Student: What chemical problem does this site on the DUF3168 domain-containing protein pose for an antibody?

Tutor: It mixes acidic side chains and exposed loop backbone, which need polar partners, with leucines, prolines and phenylalanines, which suit nonpolar cover.

Student: The target is: MNVAERALQLKNKVFEALETDPALLLLADPANIFELAVPIGIKSKPAYIVVQELDYRTTKWADGKPIKDSAVYQIDVYNDSSCDQILAAVIGVMNRMDFQTGILINDFLKDEGLIRKGRRFEANILI

The starting Fv is: VH: QVQLQESGPGLVKPSQTLSLTCSFSGFSINSYPGFWGWIRQPSGKGLEWLAYITRYGTAFYNPSLKSRLTISKDTSKNQVSLKITSVTAADTAVYFCARFGGRGFDYWGQGTLVTVSS VL: DIQMTQSTSSLSASVGDRVTITCRASQRINEALAWYQQKPGKAVKLLIYYADTLESGVPSRFSGSGSGTDYTLTISSLQQEDFATYFCQQGPGYLITFGQGTKLEIK

Folding the sequences together gives this model.
């Protein structure tokens, strides 16, 4: 598989892990887990979970063949109340997938009346 | 508009393999999030969850029955199938296909009766 | 495994009555509880999820409550179409269990 195919494989595993996690299923509708952005004109109620692949690249080679990739993801939670329990469950999922948790993003979207809280996640993938 | 339709053998002899198929219309099992699967009900008794499968092909099974169950999907036919091996009279039930949307089983078929008898 | 118990298998009531159906979990389930209605010859219908949230299209006379291990379904003013069997269900993921059902019959 080339690097793009490996990146897609990881993204599918990330989405499936989020969509099937028992703790997240108690807190958020898996149909509200989106790639890149909350859709314009969304009709479902929050919470929303947005997954962004920020980077995927090969970082080590042996004999001209890739042996290690690096992945960077950001996952944001949007809610009309606290995001904390949802984000804690997201962190749990990503940690079980061997992502390390990075910087916190925290914001309030005045026009939408939504709290945004997110985390960056980084993993090394052995090929 | 969304419909789930079970298809099954009606009558199966003991020790044989029971095969069931669920056909979906109104949405794609490959592109819509959810768990697609099977619940059964013996006559006059409660409901028993058997298995479900994700749009990515990952299967989940009732642990007490896992050794006898196989769930699969056919994305080209928009179908989900269940096999139960080594059936006995205890497997006589109405079999429902259903979708679990993360909150509950929000879509159900009408059910199909399967009788295990000599 | 988490066992769900509906201690009443059959309940008689009249149109207009307030009816309460109970469901007990063998351990705490964090409101991961749904209620279903089953009528002969009809598809099973989801009524309530997350213990107290009404599914779209379900009449407002249905309500759910409870926490921890003890949960209830209430029908505030029973209608003729509400005579059915009612099931509770716990769990997302691969640990789904149902109660035995409570049949609601006309008195």
């Amino acid at each position: 598989m080339n690097v793009a195919e490996r990146a897609l494989q990881l993204k599918n595993k990330v989405f499936e892990a989020l969509e099937t996690d028992p703790a997240l299923l108690l807190l958020a509708d898996p149909a509200n887990i989106f790639e890149l952005a909350v859709p314009i004109g969304i009709k479902s109620k929050p919470a929303y979970i947005v997954v962004q692949e920020l980077d995927y690249r090969t970082t080590k080679w042996a004999d001209g063949k890739p042996i290690k990739d690096s992945a960077v993801y950001q996952i944001d939670v949007y809610n009309d109340s606290s995001c904390d329990q949802i984000l804690a469950a997201v962190i749990g999922v990503m940690n079980r997938m061997d992502f390390q948790t990075g910087i916190l993003i925290n914001d309030f979207l005045k026009d939408e009346g939504l709290i945004r809280k997110g985390r960056r996640f980084e993993a090394n993938i052995l090929i | 508009q969304v419909q789930l339709q079970e298809s099954g053998p009606g009558l199966v002899k003991p020790s044989q393999t029971l095969s069931l198929t669920c056909s979906f219309s109104g949405f794609s099992i490959n592109s819509y999030p959810g768990f697609w699967g099977w619940i059964r009900q013996p006559s006059g008794k409660g409901l028993e969850w058997l298995a479900y499968i994700t749009r990515y092909g990952t299967a989940f099974y009732n642990p007490s029955l896992k050794s006898r169950l196989t769930i699969s999907k056919d994305t080209s036919k928009n179908q989900v199938s269940l096999k139960i091996t080594s059936v006995t009279a205890a497997d006589t039930a109405v079999y429902f296909c259903a979708r679990f949307g993360g909150r509950g089983f929000d879509y159900w078929g009408q059910g199909t009766l399967v009788t295990v008898s000599s | 495994d988490i066992q769900m118990t509906q201690s009443t298998s059959s309940l008689s009531a009249s149109v207009g009555d307030r009816v309460t159906i109970t469901c007990r979990a063998s351990q705490r389930i964090n409101e991961a509880l749904a209620w279903y209605q089953q009528k002969p010859g009809k598809a099973v219908k989801l009524l309530i999820y997350y213990a107290d949230t009404l599914e779209s299209g379900v009449p407002s006379r249905f309500s759910g409550s409870g926490s921890g291990t003890d949960y209830t379904l209430t029908i505030s003013s029973l209608q003729q179409e509400d005579f059915a069997t009612y099931f509770c269900q716990q769990g997302p993921g691969y640990l789904i269990t149902f109660g035995q059902g409570t049949k609601l019959e006309i008195k």

Tutor: Every structure and binding outcome here is computed, and none is measured. Numbering runs sequentially along each chain. Initially, heavy-chain Arg55 and Arg103 form salt bridges with target Glu19 and Asp29, while heavy-chain Thr54 and Thr58 hydrogen-bond to target Glu16. The light chain covers target Leu25 and Leu26. Each trial modifies the best design so far, the baseline.

Student: What does heavy-chain p.Gly102Arg do?

Tutor: Predicted binding is greatly reduced. The glycine only grazes target Leu25 and Pro30, and with arginine no reliable complex emerges. This arrangement may lack room for a long side chain.

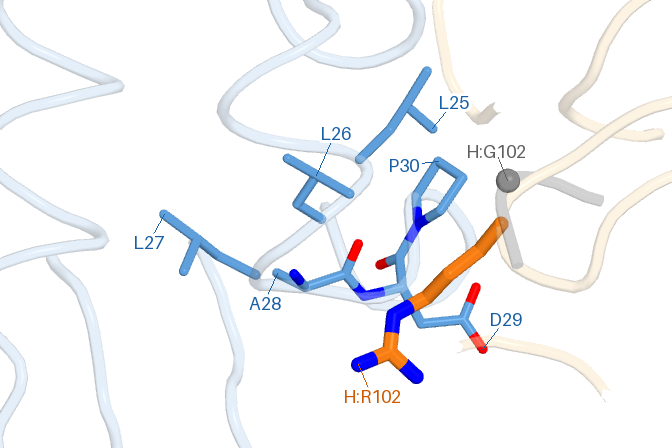
Heavy-chain p.Gly102Arg near target Leu25 and Pro30, with the old side chain gray, the new one orange and target residues blue. Here and below, any dashes link polar atoms that lie close in one sampled model; the discussion ignores those that don't recur across predictions.

Student: And heavy-chain p.Pro33Lys?

Tutor: It is predicted to bind more weakly. Lysine trades proline's packing against target Glu19 and Pro30 for a hydrogen bond to the target Ile33 backbone. Heavy-chain Thr54 also loses its bond to target Glu16, so the losses may outweigh the gain.

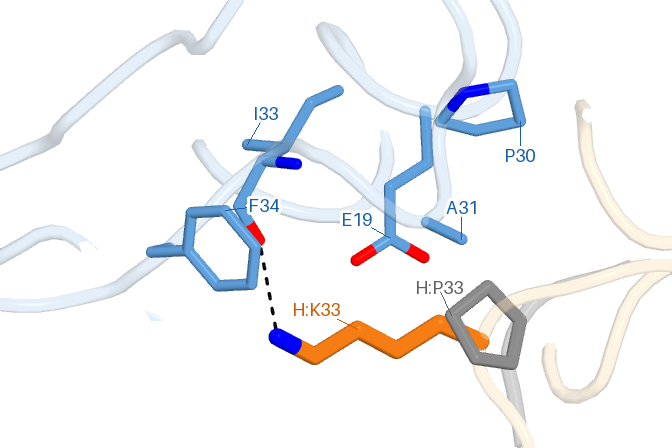
Heavy-chain p.Pro33Lys with target Glu19, Pro30 and Ile33.

Student: What about heavy-chain p.Thr58Lys + p.Gly102Ile + light-chain p.Ala32Trp?

Tutor: That variant is far less likely to bind, by the model. It has no dependable placement. The threonine that bonds to target Glu16 is gone and two small residues become bulky, but their effects cannot be separated.

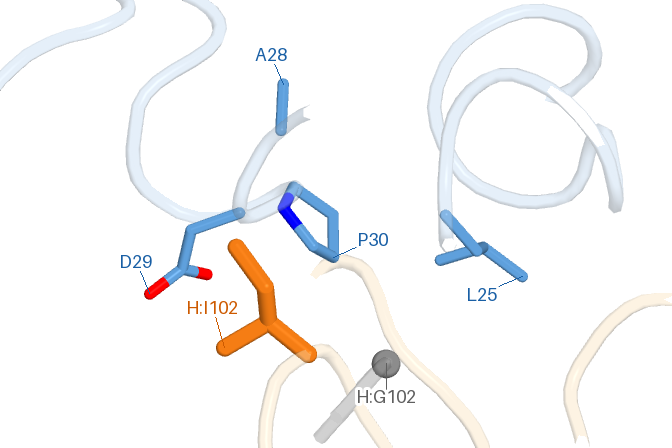
Heavy-chain p.Gly102Ile overlaid on the baseline pose, near target Leu25 and Pro30.

Student: How does heavy-chain p.Arg55His + p.Tyr56Arg + p.Gly101Asp + light-chain p.Tyr50Ile fare?

Tutor: Predicted binding is sharply reduced, and the docking is uncertain. Possible costs include removing arginine's salt bridge to target Glu19 and the light-chain tyrosine's hydrogen bond to the target Leu25 backbone.

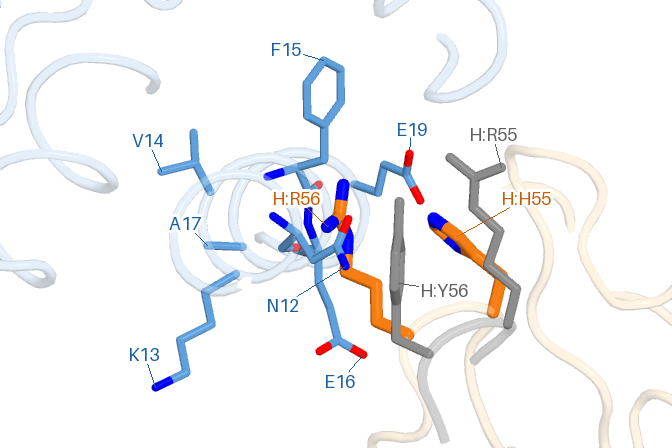
Heavy-chain p.Arg55His + p.Tyr56Arg overlaid on the baseline pose, near target Asn12, Glu16 and Glu19.

Student: And heavy-chain p.Thr54Arg?

Tutor: It is predicted to bind much more weakly, with no trustworthy pose. Threonine hydrogen-bonds to target Glu16. Arginine complements that charge, but is probably too long for the space.

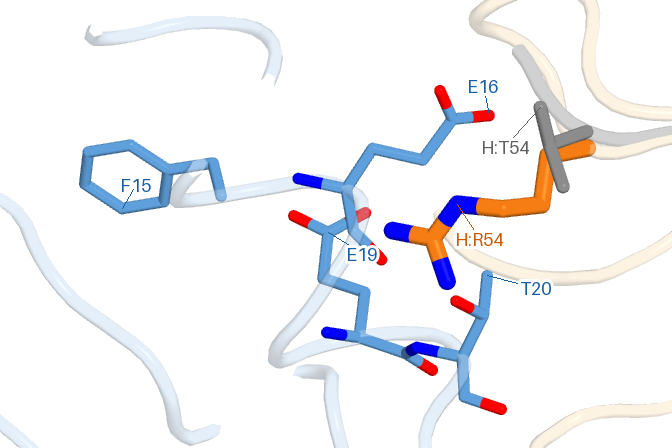
Heavy-chain p.Thr54Arg overlaid on the baseline pose, near target Glu16 and Thr20.

Student: What happens with heavy-chain p.Tyr56Phe?

Tutor: Predicted binding is improved, making this the baseline. The ring still rests against target Asn12 and Glu16 and now also meets target Phe15. Only a hydroxyl is removed, which suggests that this spot prefers a plain nonpolar ring.

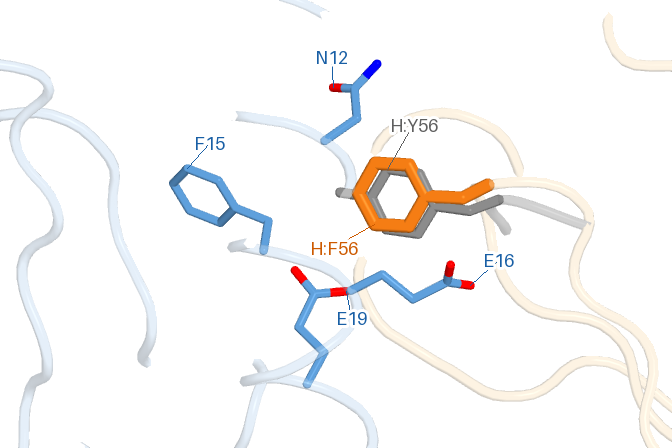
Heavy-chain p.Tyr56Phe with target Asn12, Phe15 and Glu16.

Student: What about heavy-chain p.Pro33Ser + p.Thr54Val + p.Arg55Ala + light-chain p.Tyr94Arg?

Tutor: By the model, it is much less likely to bind. No convincing complex appears. Valine and alanine cannot supply the polar contacts to target Glu16 and Glu19, and the tyrosine bonded to the target Thr20 backbone is gone. Any of these could matter.

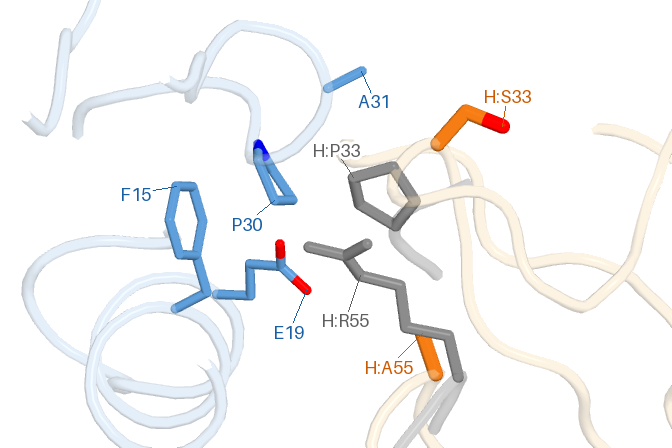
Heavy-chain p.Pro33Ser + p.Arg55Ala overlaid on the baseline pose, near target Glu19 and Pro30.

Student: And heavy-chain p.Pro33Lys + p.Gly102Ser + light-chain p.Leu95Val?

Tutor: Predicted binding is greatly reduced, leaving no reliable structure to inspect. Losing proline's packing on target Glu19, Pro30 and Ala31 may contribute. The glycine and leucine have little or no target contact to lose.

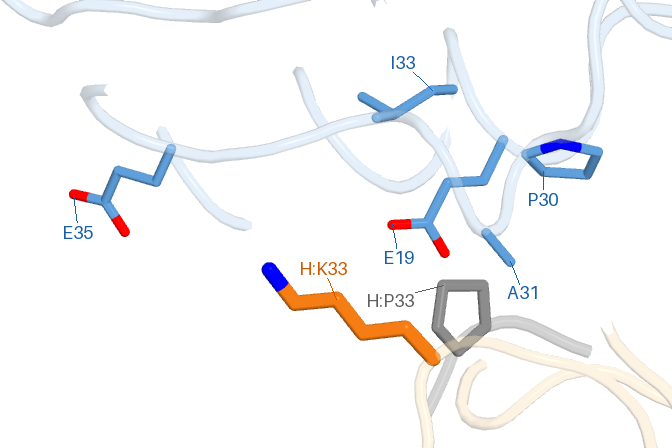
Heavy-chain p.Pro33Lys with target Glu19, Pro30 and Ala31.

Student: What comes of heavy-chain p.Phe56Tyr + p.Arg103Gln + light-chain p.Tyr94Arg?

Tutor: This combination is predicted to bind far more weakly. The antibody shifts, and glutamine lies against target Ser44 in place of the salt bridge to target Asp29. Light-chain Arg94 meets target Leu25 instead of Thr20 and Pro22, while the restored tyrosine misses target Asn12. No single cause is isolated.

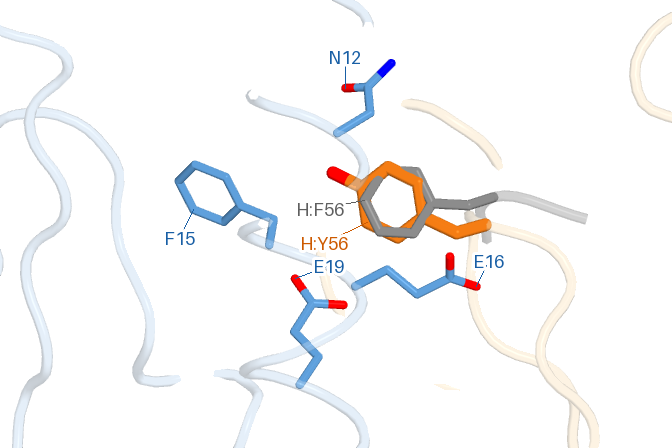
Heavy-chain p.Phe56Tyr with target Asn12, Phe15 and Glu16.

Student: And heavy-chain p.Pro33Lys + p.Gly101Tyr + light-chain p.Pro92Leu?

Tutor: It is more likely to bind, by the model, and all three substitutions enter the baseline. Lysine donates hydrogen bonds to the backbone of target Ala31 and Ile33, and tyrosine covers that alanine. Leucine keeps proline's contact with target Leu26 but not Leu25.

The pose shifts, bringing heavy-chain Thr58 and Phe60 against target Thr20, while heavy-chain Thr54 loses its hydrogen bond and Arg103 its salt bridge. Since lysine alone is unfavorable earlier, its value seems to depend on its neighbors.

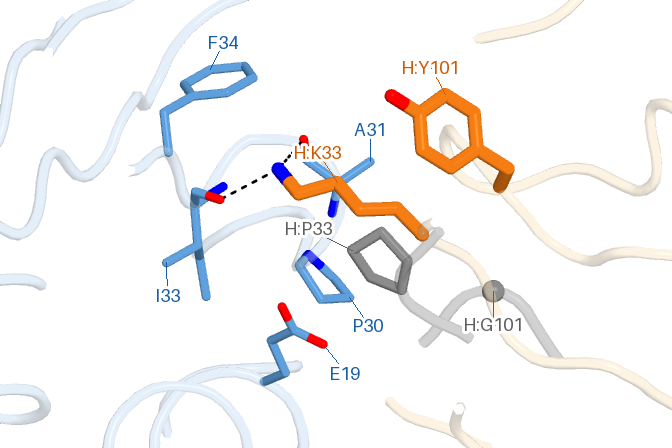
Heavy-chain p.Pro33Lys + p.Gly101Tyr with target Pro30, Ala31 and Ile33.

Student: What about heavy-chain p.Tyr32Asp + p.Gly102Arg + light-chain p.Glu55Gln + p.Tyr94Trp?

Tutor: Predicted binding is improved, and all four are carried forward. Tryptophan's broader ring settles on target Leu25, which tyrosine only brushes. Heavy-chain Arg102 skims target Asp29, Ala31 and Lys43, perhaps tolerated now because the pose has moved. The other two positions have no steady target contact before or after, and credit belongs to the group.

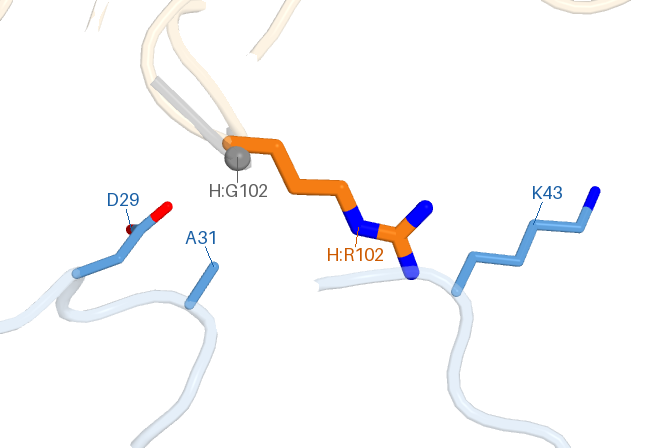
Heavy-chain p.Gly102Arg with target Asp29, Ala31 and Lys43.

Student: How does heavy-chain p.Asp32Tyr + p.Phe56Tyr + p.Arg102Gly + light-chain p.Trp94Tyr compare?

Tutor: It is predicted to bind more weakly. Light-chain packing on target Leu25 fades at position 94, as does the faint heavy-chain contact with target Lys43. Heavy-chain Tyr56 keeps phenylalanine's partners, so any cost of its hydroxyl is invisible in these contacts.

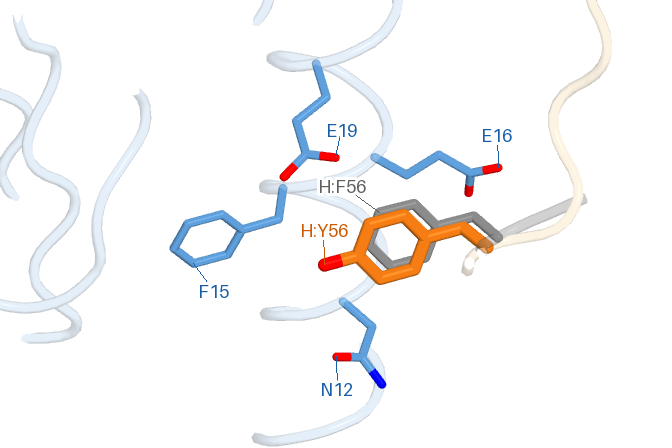
Heavy-chain p.Phe56Tyr beside target Asn12, Phe15 and Glu16.

Student: And heavy-chain p.Arg55Tyr + p.Phe56Trp + p.Thr58His?

Tutor: That design is far less likely to bind, by the model, and cannot be placed with confidence. Tyrosine cannot replace the salt bridge to target Glu19, and larger side chains may crowd target Phe15 and Glu16, where phenylalanine and threonine fit.

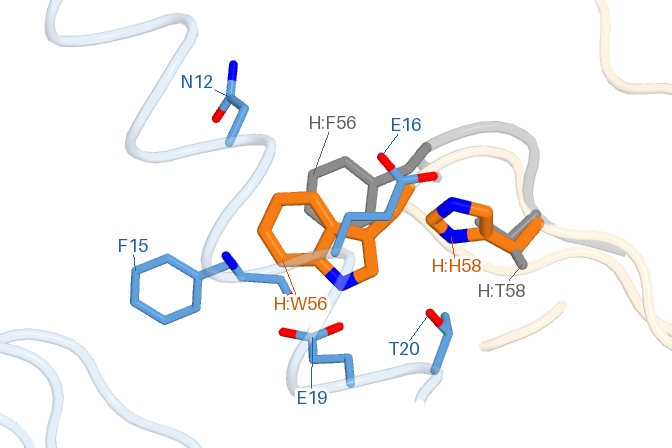
Heavy-chain p.Phe56Trp + p.Thr58His overlaid on the baseline pose, near target Phe15, Glu16 and Thr20.

Student: What does heavy-chain p.Ala59Glu + p.Tyr101Leu + light-chain p.Trp94Tyr do?

Tutor: Predicted binding is essentially unchanged, so the baseline stays. Leucine covers target Ala31 as tyrosine does, and heavy-chain position 59 still makes no steady contact. The smaller light-chain ring loosens on target Leu25, while light-chain Tyr50 gains target Lys45, possibly compensating.

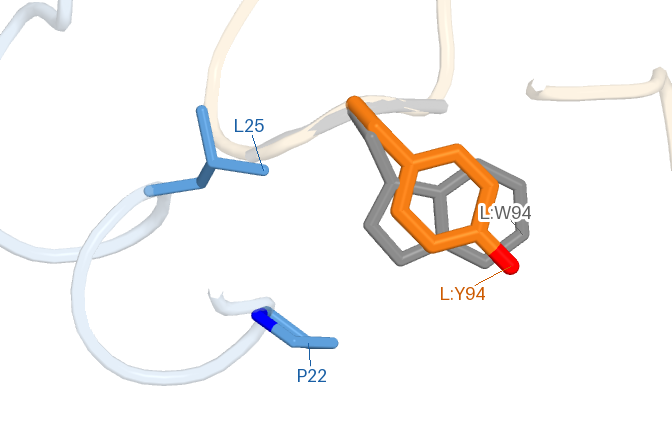
Light-chain p.Trp94Tyr with target Pro22 and Leu25.

Student: What about heavy-chain p.Phe60Asn + p.Arg103Tyr + light-chain p.Tyr50Asn?

Tutor: It is predicted to bind much more weakly. Neither asparagine keeps its predecessor's contacts: target Thr20 and Leu25 for the heavy-chain ring, target Asp29 and Ser44 for the light-chain ring. Heavy-chain Tyr103 bonds to the target backbone at Asp29 instead of Leu25 and Ala28. Heavy-chain Arg102 gains a salt bridge to target Asp29, apparently too little to offset the losses.

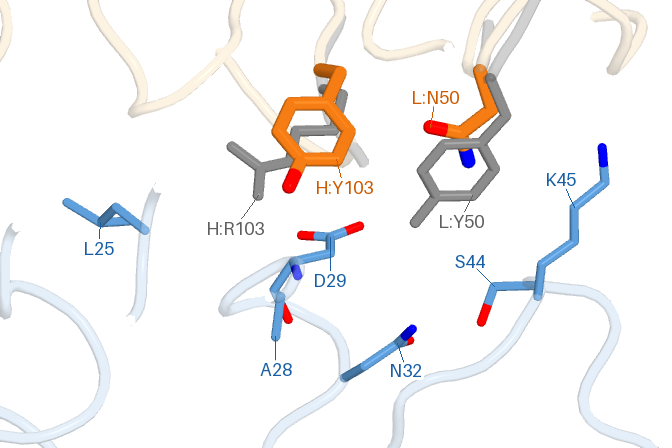
Heavy-chain p.Arg103Tyr + light-chain p.Tyr50Asn with target Leu25, Asp29 and Ser44.

Student: And heavy-chain p.Arg55His?

Tutor: Predicted binding is reduced. The salt bridge to target Glu19 becomes a hydrogen bond. Histidine is shorter and mostly neutral, so charge and reach probably both matter.

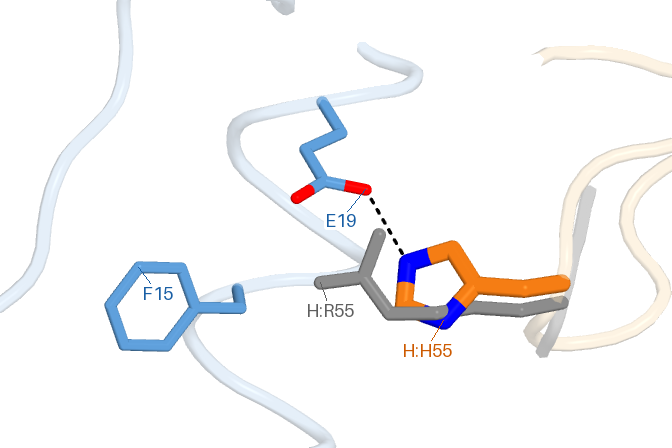
Heavy-chain p.Arg55His with target Phe15 and Glu19.

Student: Which design is best overall?

Tutor: The baseline from the eleventh trial, which is predicted to bind far more tightly than the start. It carries heavy-chain p.Tyr32Asp + p.Pro33Lys + p.Tyr56Phe + p.Gly101Tyr + p.Gly102Arg + light-chain p.Glu55Gln + p.Pro92Leu + p.Tyr94Trp.

Its sequence is: VH: QVQLQESGPGLVKPSQTLSLTCSFSGFSINSDKGFWGWIRQPSGKGLEWLAYITRFGTAFYNPSLKSRLTISKDTSKNQVSLKITSVTAADTAVYFCARFYRRGFDYWGQGTLVTVSS VL: DIQMTQSTSSLSASVGDRVTITCRASQRINEALAWYQQKPGKAVKLLIYYADTLQSGVPSRFSGSGSGTDYTLTISSLQQEDFATYFCQQGLGWLITFGQGTKLEIK

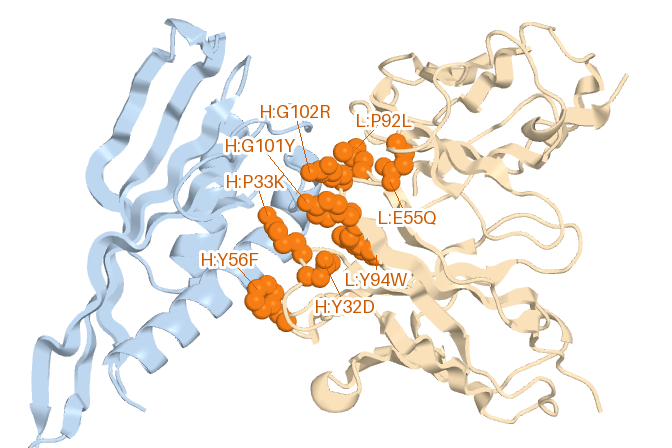
The whole final complex, with the target pale blue, the binder pale orange and side chains that differ from the start as orange spheres.

Student: So what does this target want from a binder?

Tutor: Along the target helix, the predictions favor a long cation at heavy-chain 55 for Glu19, a plain aromatic ring at heavy-chain 56 for Phe15, and a small hydrogen-bond donor at heavy-chain 58 for Glu16. Single substitutions support the first two.

The remaining preferences come from combinations. Heavy-chain Lys33 and Arg103 donate hydrogen bonds to target backbone, and tyrosine or leucine at heavy-chain 101 covers target Ala31. Heavy-chain Phe60 and light-chain Leu92 and Trp94 give nonpolar cover to target Leu25 and Leu26, while light-chain Tyr50 bonds to target Asp29.

The predictions disfavor arginine at heavy-chain 54, enlarging the cluster around heavy-chain 56, and replacing contact rings with small polar groups. They favor heavy-chain Lys33 and Arg102 only alongside suitable changes elsewhere, so adding positive charge merely because the site is acidic is best avoided.